# Fitting a helical minibinder to a greasy, acidic surface

A binder for this site on a lipocalin-like domain-containing protein from Bacteroidota faces two kinds of chemistry at once. The target's strands expose hydrophobic side chains, while aspartates, glutamates and polar loop backbone lie right beside them. How do you cover the first kind without stranding the second away from water?

The target sequence: MKKITTYIILLFFVFSCNDDDINNDQFLGTWSLINYQCCKFSPEIFSPERINYTFFPNFSLDVQITGELGNESLVPIQENGIYSYSLELNKITIDGREYDYSFEEDLLILMDNPEADGPIIIFTKN

The starting binder, 83 residues in three helices: SLKEILELLYEIQQEPPEDEEDEEKILEYQKMIRGLIYSAFSTKDKKEKQDIMKIYQDVQEEFVEFLEKVIEKNKERKAKRNQ

A model of the two together, with the target as the first chain:
């Protein structure tokens, strides 16, 4: 009885293939924030050189902003630095904010309750 | 495509239309695209999603055509000033 239980536990460790790892391969690299739409405000439209998100395999995110964002800007991260992200099926959490995500060609689209005037954020791959 | 729309919108931001009706139409199209992006993403029924995707593609094409016309108006005005 004890020997059989021990082998079952060992087999779980050996045969416990991690289906746990949510694949972040599609996100890796540098993405430029080019369009931010929120609420009833006019969209913010940026050149590809202004706001760069770099997603790393270790689930860290580097945000680099060149130049000044206006005081009225609503983009979710306004300071350069290293942030964290996590993935679920069809959801990404960035710095504690959760978004639905989808990919369309070389665009990454993040959505947070857009049906209730929440933001849509669009990135293009560098 | 959505990428074409975003590229044309960036160009228009650099040189906005003179016609306020064109600005209103841009905002109306942006609202439609926003709703269609969310609808296409959130719909799980295969047939309904196909229907939404067709509408989305049709609206994208319509918006591209409209934005190209706005940009062409600007080019024609510049050409006349250079005469």
């Amino acid at each position: 009885m004890k020997k059989i239980t021990t082998y079952i536990i060992l087999l779980f460790f050996v045969f416990s293939c991690n289906d746990d790892d949510i694949n972040n391969d599609q996100f890796l690299g540098t993405w430029s924030l080019i369009n931010y739409q929120c609420c009833k405000f006019s969209p913010e439209i940026f050149s590809p050189e202004r706001i760069n998100y770099t997603f790393f395999p270790n689930f860290s995110l580097d945000v680099q902003i060149t130049g000044e964002l206006g005081n009225e800007s609503l983009v979710p991260i306004q300071e350069n630095g290293i942030y964290s992200y996590s993935l679920e099926l069809n959801k990404i959490t960035i710095d504690g904010r959760e978004y639905d995500y989808s990919f369309e060609e070389d665009l990454l689209i993040l959505m947070d309750n857009p049906e209730a005037d929440g933001p849509i954020i669009i990135f293009t791959k560098n | 495509s959505l990428k074409e729309i975003l590229e044309l919108l960036y160009e228009i931001q650099q040189e906005p239309p003179e016609d306020e009706e064109d600005e209103e139409k841009i905002l109306e199209y942006q609202k439609m695209i926003r709703g269609l992006i969310y609808s296409a993403f959130s719909t799980k029924d295969k047939k309904e999603k196909q229907d939404i995707m067709k509408i989305y593609q049709d609206v994208q094409e319509e918006f591209v055509e409209f934005l190209e016309k706005v940009i062409e108006k600007n080019k024609e005005r510049k050409a006349k000033r250079n005469q």

Structures and changes in binding are all computed predictions here, and none has been checked by measurement. Each mutant is built on and compared with the best design so far, the incumbent. Mutations are always in the binder.

## Helix 1 and the acidic edge

What's the binding verdict on L6T with Y10R? Unfavorable: predicted binding is far weaker. In helix 1, L6 rests against the target's I34, N35 and I122, and Y10 covers its I45, F46 and S47. The mutant cannot be placed reliably on the target. A small polar threonine and a charged arginine probably suit these largely hydrophobic patches poorly, though their effects cannot be separated.

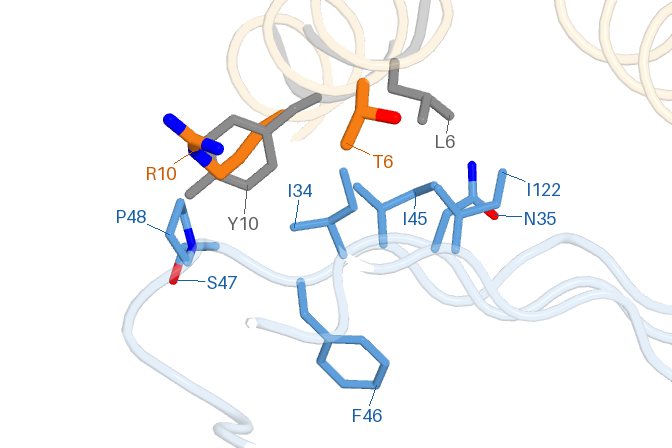
L6T and Y10R, with old side chains in gray, new ones in orange, and target residues including I34, I45, F46 and I122 in blue. Dashes in these pictures mark polar contacts in a single prediction; the discussion ignores those that don't recur across predictions.

Does the K3H, Y56N mutant retain less affinity than the incumbent? Yes, it is predicted to retain far less, and no convincing bound arrangement emerges. The binder gives up K3, which forms a salt bridge to the target's D106, and helix 3's Y56, which hydrogen-bonds to the target's E104. Either loss could matter.

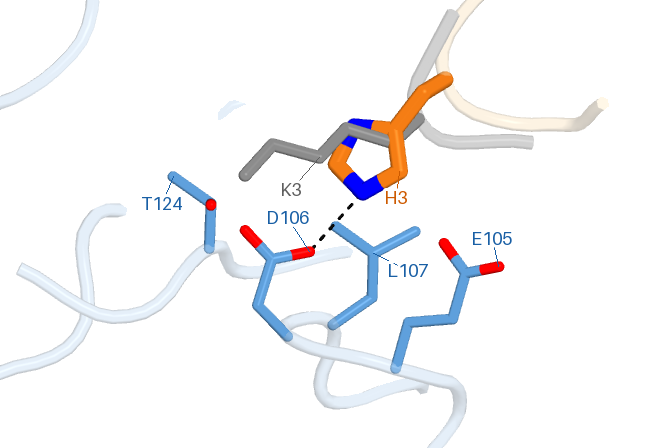
K3H beside the target's E105, D106, L107 and T124.

Would Y56K likely compromise the binder's hold? Unlikely; the hold is predicted to tighten. Tyrosine's hydrogen bond and packing against the target's E104 give way to a salt bridge, suggesting that this carboxylate prefers a positive partner. This mutant becomes the incumbent.

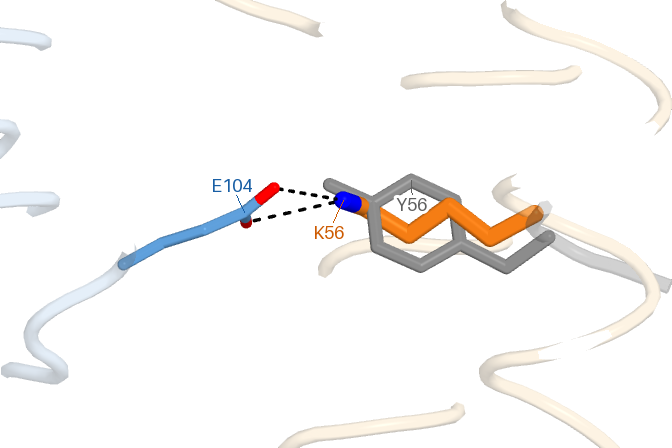
Y56K beside the target's E104.

What's the verdict on K25E? Indifferent: computed binding shows no real change, so the incumbent stays. Neither side chain at this helix 2 position keeps in touch with the target, which may be why reversing the charge does so little.

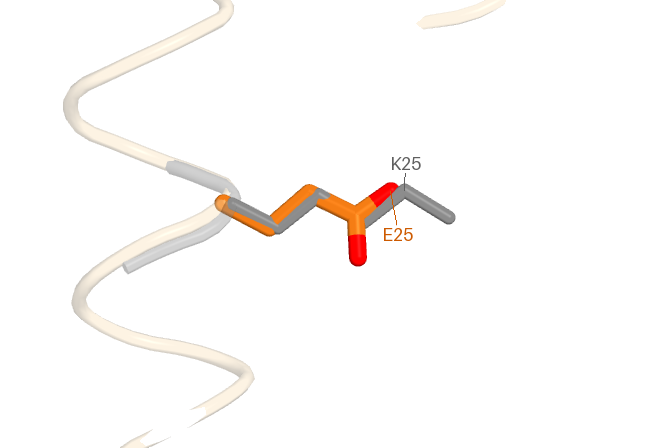
K25E, with no target residue near enough to draw.

Does L2I leave the binder with less affinity? Yes, less is predicted. Both isomers touch the target's L107 from helix 1, but binder K3 stops nestling against target D106, and binder R34 loses a hydrogen bond to the backbone of target Q37. Isoleucine branches closer to the backbone and may shift how the binder sits.

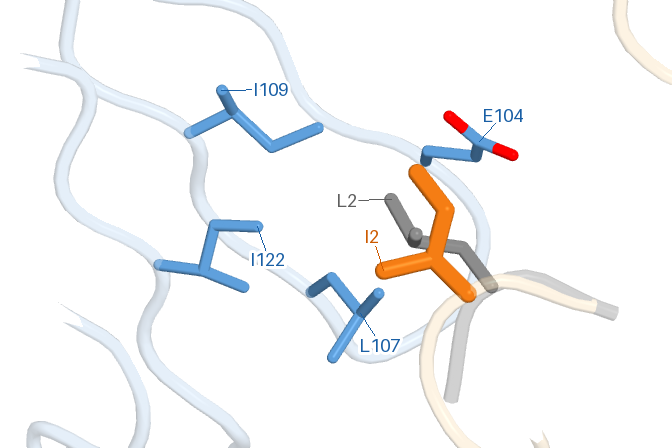
L2I among the target's E104, L107, I109 and I122.

## Helix 2 and the loop around target D117

Would K31G with R34K loosen the hold? Unlikely; the modelled hold tightens, and both helix 2 mutations join the incumbent. R34 hydrogen-bonds to the target's backbone at Q37, P114 and G118. K34 bonds to it at D117 and G118 and adds a salt bridge to D117. Nearby, the binder's Y38 leaves the target's E115 and gains contact with its M111, D117 and G118.

Binder G31 only grazes target Q37, where K31 had no lasting contact. A better fit to the loop plausibly explains the gain, but the credit belongs to the pair.

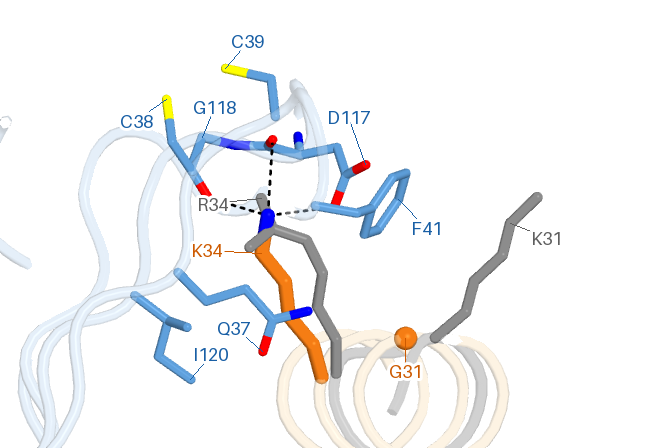
R34K and K31G near the target's Q37, D117, G118 and I120.

How does binding fare with L6F, Q30E and F41W? Unfavorably: it is predicted to weaken. F6 adds contact with the target's L107, and E30 stays against its P43. In helix 2, W41 keeps phenylalanine's contacts with target D100 and M111 but drops P114. Binder K34 also loses its bonds to target D117, so the larger rings may nudge helix 2 off the loop.

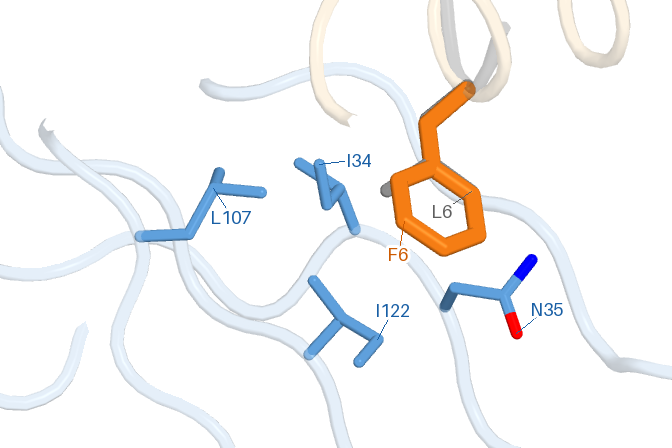
L6F among the target's I34, N35, L107 and I122.

Does the K3L, G31N, Y38K mutant retain less affinity? Yes, far less by prediction. Binder Y38 spreads across the target's M111, P114, D117, G118 and I120 and hydrogen-bonds to the loop backbone. K38 offers only contact with M111 and a salt bridge to D117. Meanwhile L3 forfeits the bridge to target D106, and N31 finds no steady partner. The new charge pair apparently cannot repay these losses.

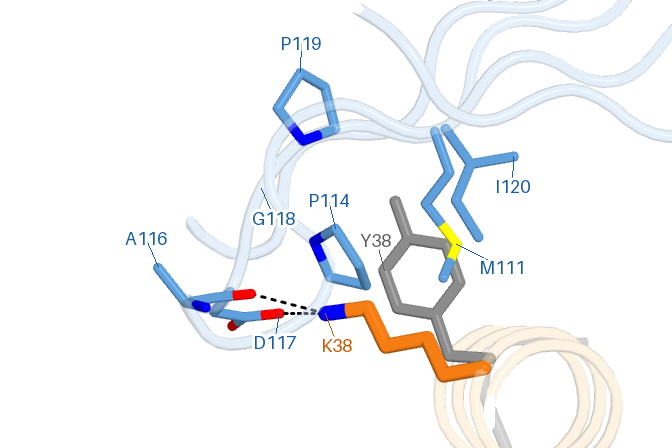
Y38K beside target residues including M111, P114, D117 and G118.

Would I37M compromise the hold? Yes, and the predicted loss is large. From helix 2, I37 touches the target's I109 and I120, whereas methionine keeps only I109. Hydrogen bonds from binder K3, K34 and Y38 to target T124, D117 and P119, respectively, also disappear. Both side chains are hydrophobic, so isoleucine's compact, branched shape is probably what counts.

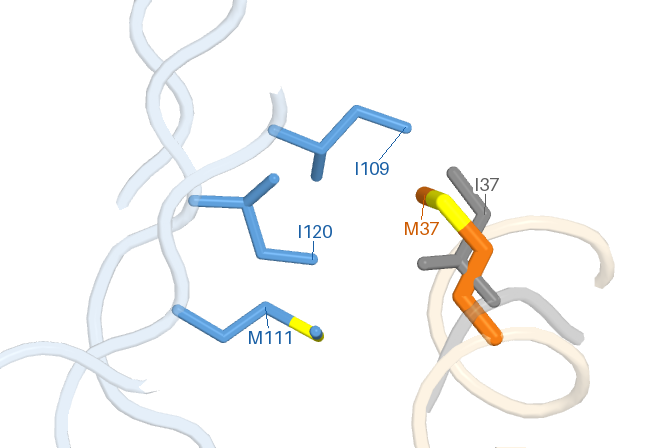
I37M against the target's I109, M111 and I120.

What's the verdict on L2K, L27I and K34R? Unfavorable: computed binding is much weaker, with no dependable placement. The binder's L2 normally touches target L107, and its L27 touches target P43. Arginine at 34 was compatible with the starting interface, so the charge introduced at hydrophobic position 2 is a reasonable suspect, though it is not tested alone.

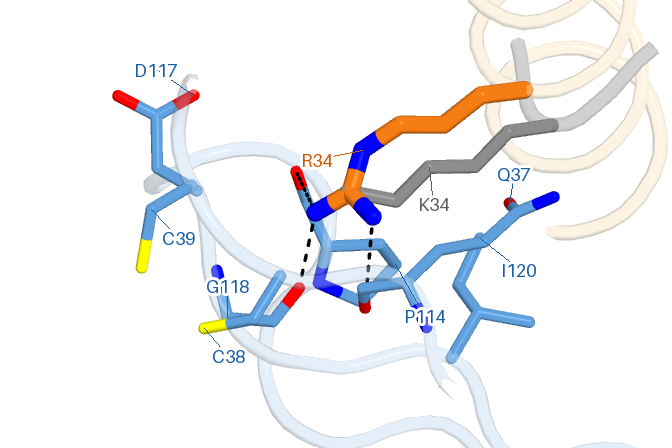
K34R near the target's Q37, P114, D117 and G118.

Do Q13R, K34P and K56R leave less affinity than the incumbent has? Yes, less is expected. R56 preserves the salt bridge to target E104, but R13 merely touches target I45, where Q13 bonded to the backbone. P34 keeps only target I120 from lysine's contacts, and binder Y38 loses part of its grip on the loop. Proline may also distort helix 2.

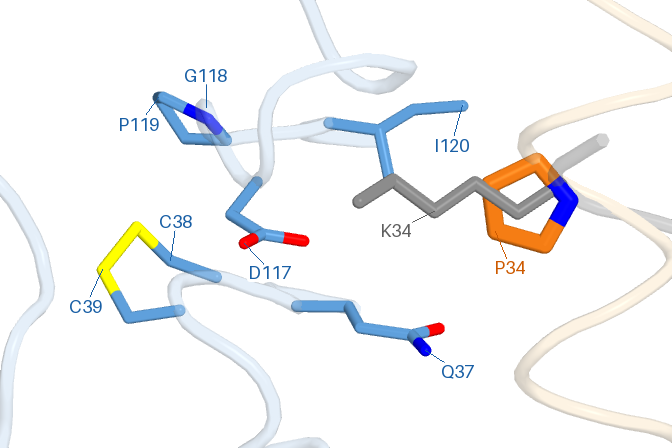
K34P near the target's Q37, D117, G118 and I120.

Would S1H, Q30E and K34W weaken the hold? Yes, severely in the prediction, which yields no trustworthy complex. The binder's S1 only brushes target E105, and its Q30 lies on target P43. Tryptophan cannot reproduce K34's salt bridge and may crowd the loop, but there are no reliable new contacts to confirm this.

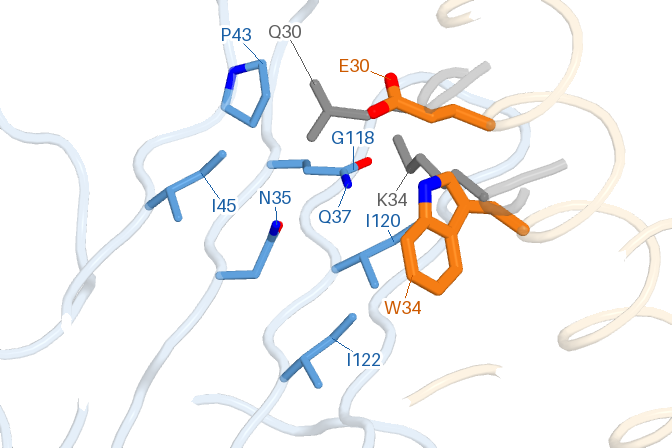
K34W and Q30E with target residues including Q37, P43, G118 and I120.

What happens to binding with L6Y, Y10V and K34L? It is predicted to fall sharply, and the binder's position becomes uncertain. Tyrosine adds bulk near the target's I34 and I122, valine offers less surface to its I45 and F46, and leucine has no charge to pair with its D117. Any of these could contribute.

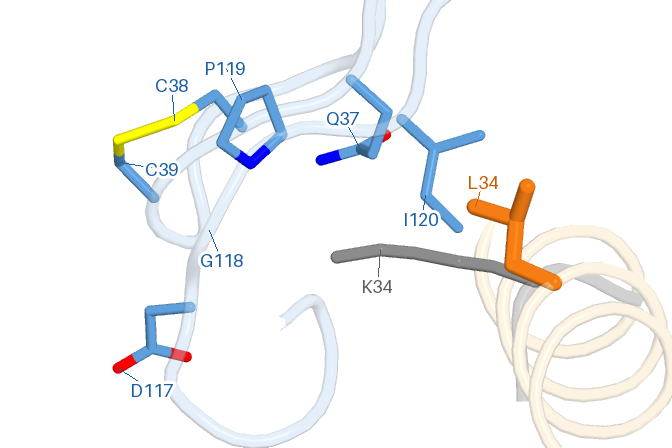
K34L near the target's Q37, D117, G118 and I120.

## The periphery and the aromatic contacts

Does the I5A, K25E, K46E mutant retain less affinity? No, it is predicted to hold more, and it becomes the incumbent. These positions, one in each helix, make no sustained target contact before or after. The only contact change is the loss of binder K3's hydrogen bond to target T124, which does not explain the gain. K25E alone was neutral on an earlier incumbent, but no single mutation can claim this result.

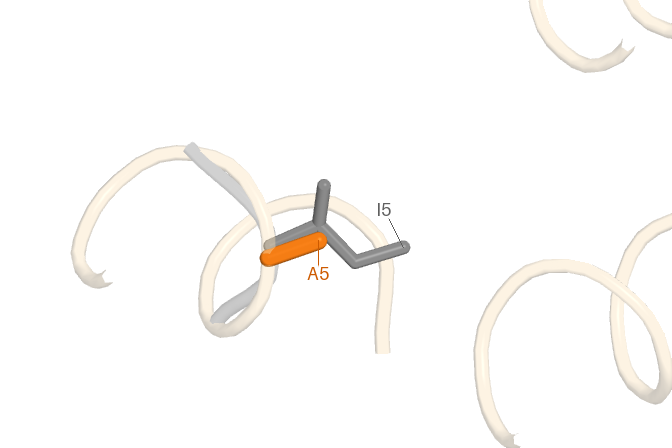
I5A, with no target residue close enough to show.

Would S1R with Y10F compromise the hold? Yes, the modelled hold weakens. R1 loses serine's faint touch on target E105. F10 still covers target I45, F46 and S47, while binder Q13 stops leaning on I45 and binder K3 regains its bond to target T124. Tyrosine's hydroxyl may help, but the contacts do not show how.

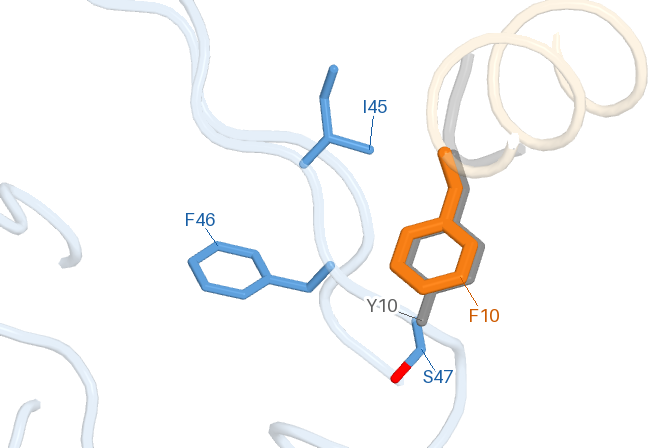
Y10F against the target's I45, F46 and S47.

What's the verdict on Y10H, Q30I and Y38L? Unfavorable: weaker binding is predicted. I30 adds contact with target Q37, but H10 loses target F46, and L38 cannot hydrogen-bond to the backbone of target G118 and P119. Binder L27 and I37 also slip off target P43 and I120. Smaller replacements for the tyrosines seem to leave the site less well covered.

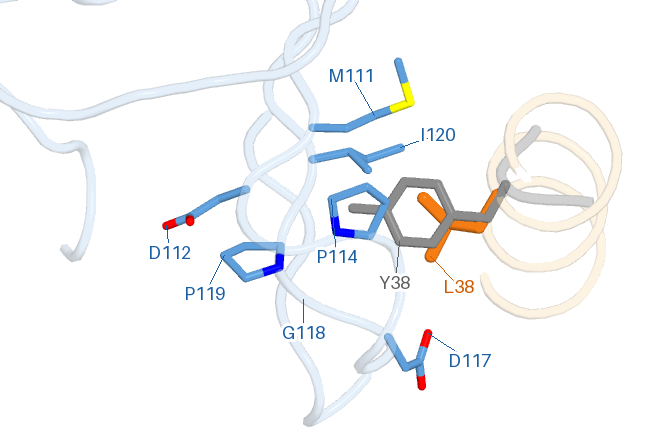
Y38L beside target residues including M111, P114, D117 and I120.

## What this surface asks of a binder

The best design carries I5A, K25E, K31G, R34K, K46E and Y56K. It has a confidently modelled interface and is predicted to bind far better than the start.

Its sequence: SLKEALELLYEIQQEPPEDEEDEEEILEYQGMIKGLIYSAFSTKDEKEKQDIMKIKQDVQEEFVEFLEKVIEKNKERKAKRNQ

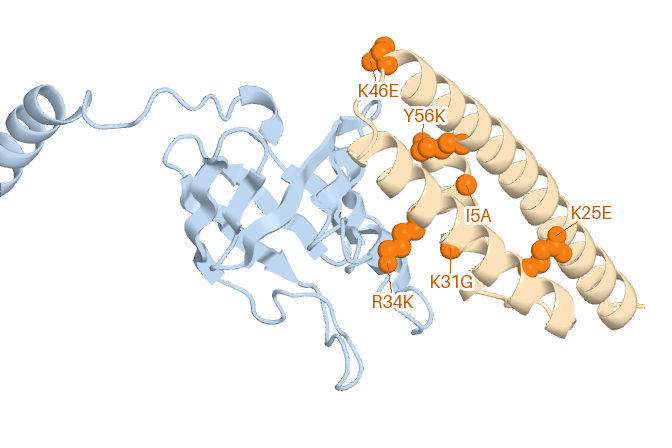
The final complex, with the target in pale blue, the binder in pale orange and side chains that differ from the start as orange spheres.

The predictions favor closely fitted hydrophobic side chains over the target's strands: binder L2 on L107, L6 on I34 and I122, I37 on I109 and I120, and F41 on M111. The evidence is clearest for L2 and I37, where even conservative single swaps lower predicted affinity.

Around that center, they favor lysines at binder positions 3, 34 and 56, paired with the target's D106, D117 and E104, although only K56 is tested alone. They also favor keeping binder Y10 across target I45 and F46, and binder Y38 where it can both cover the D117 loop and bond to its backbone.

The changes to avoid, judging mostly from combined mutations, are bulkier rings at binder positions 6 and 41, charges on the hydrophobic patches, smaller replacements for the two tyrosines, and anything that pulls K34 away from the target's D117.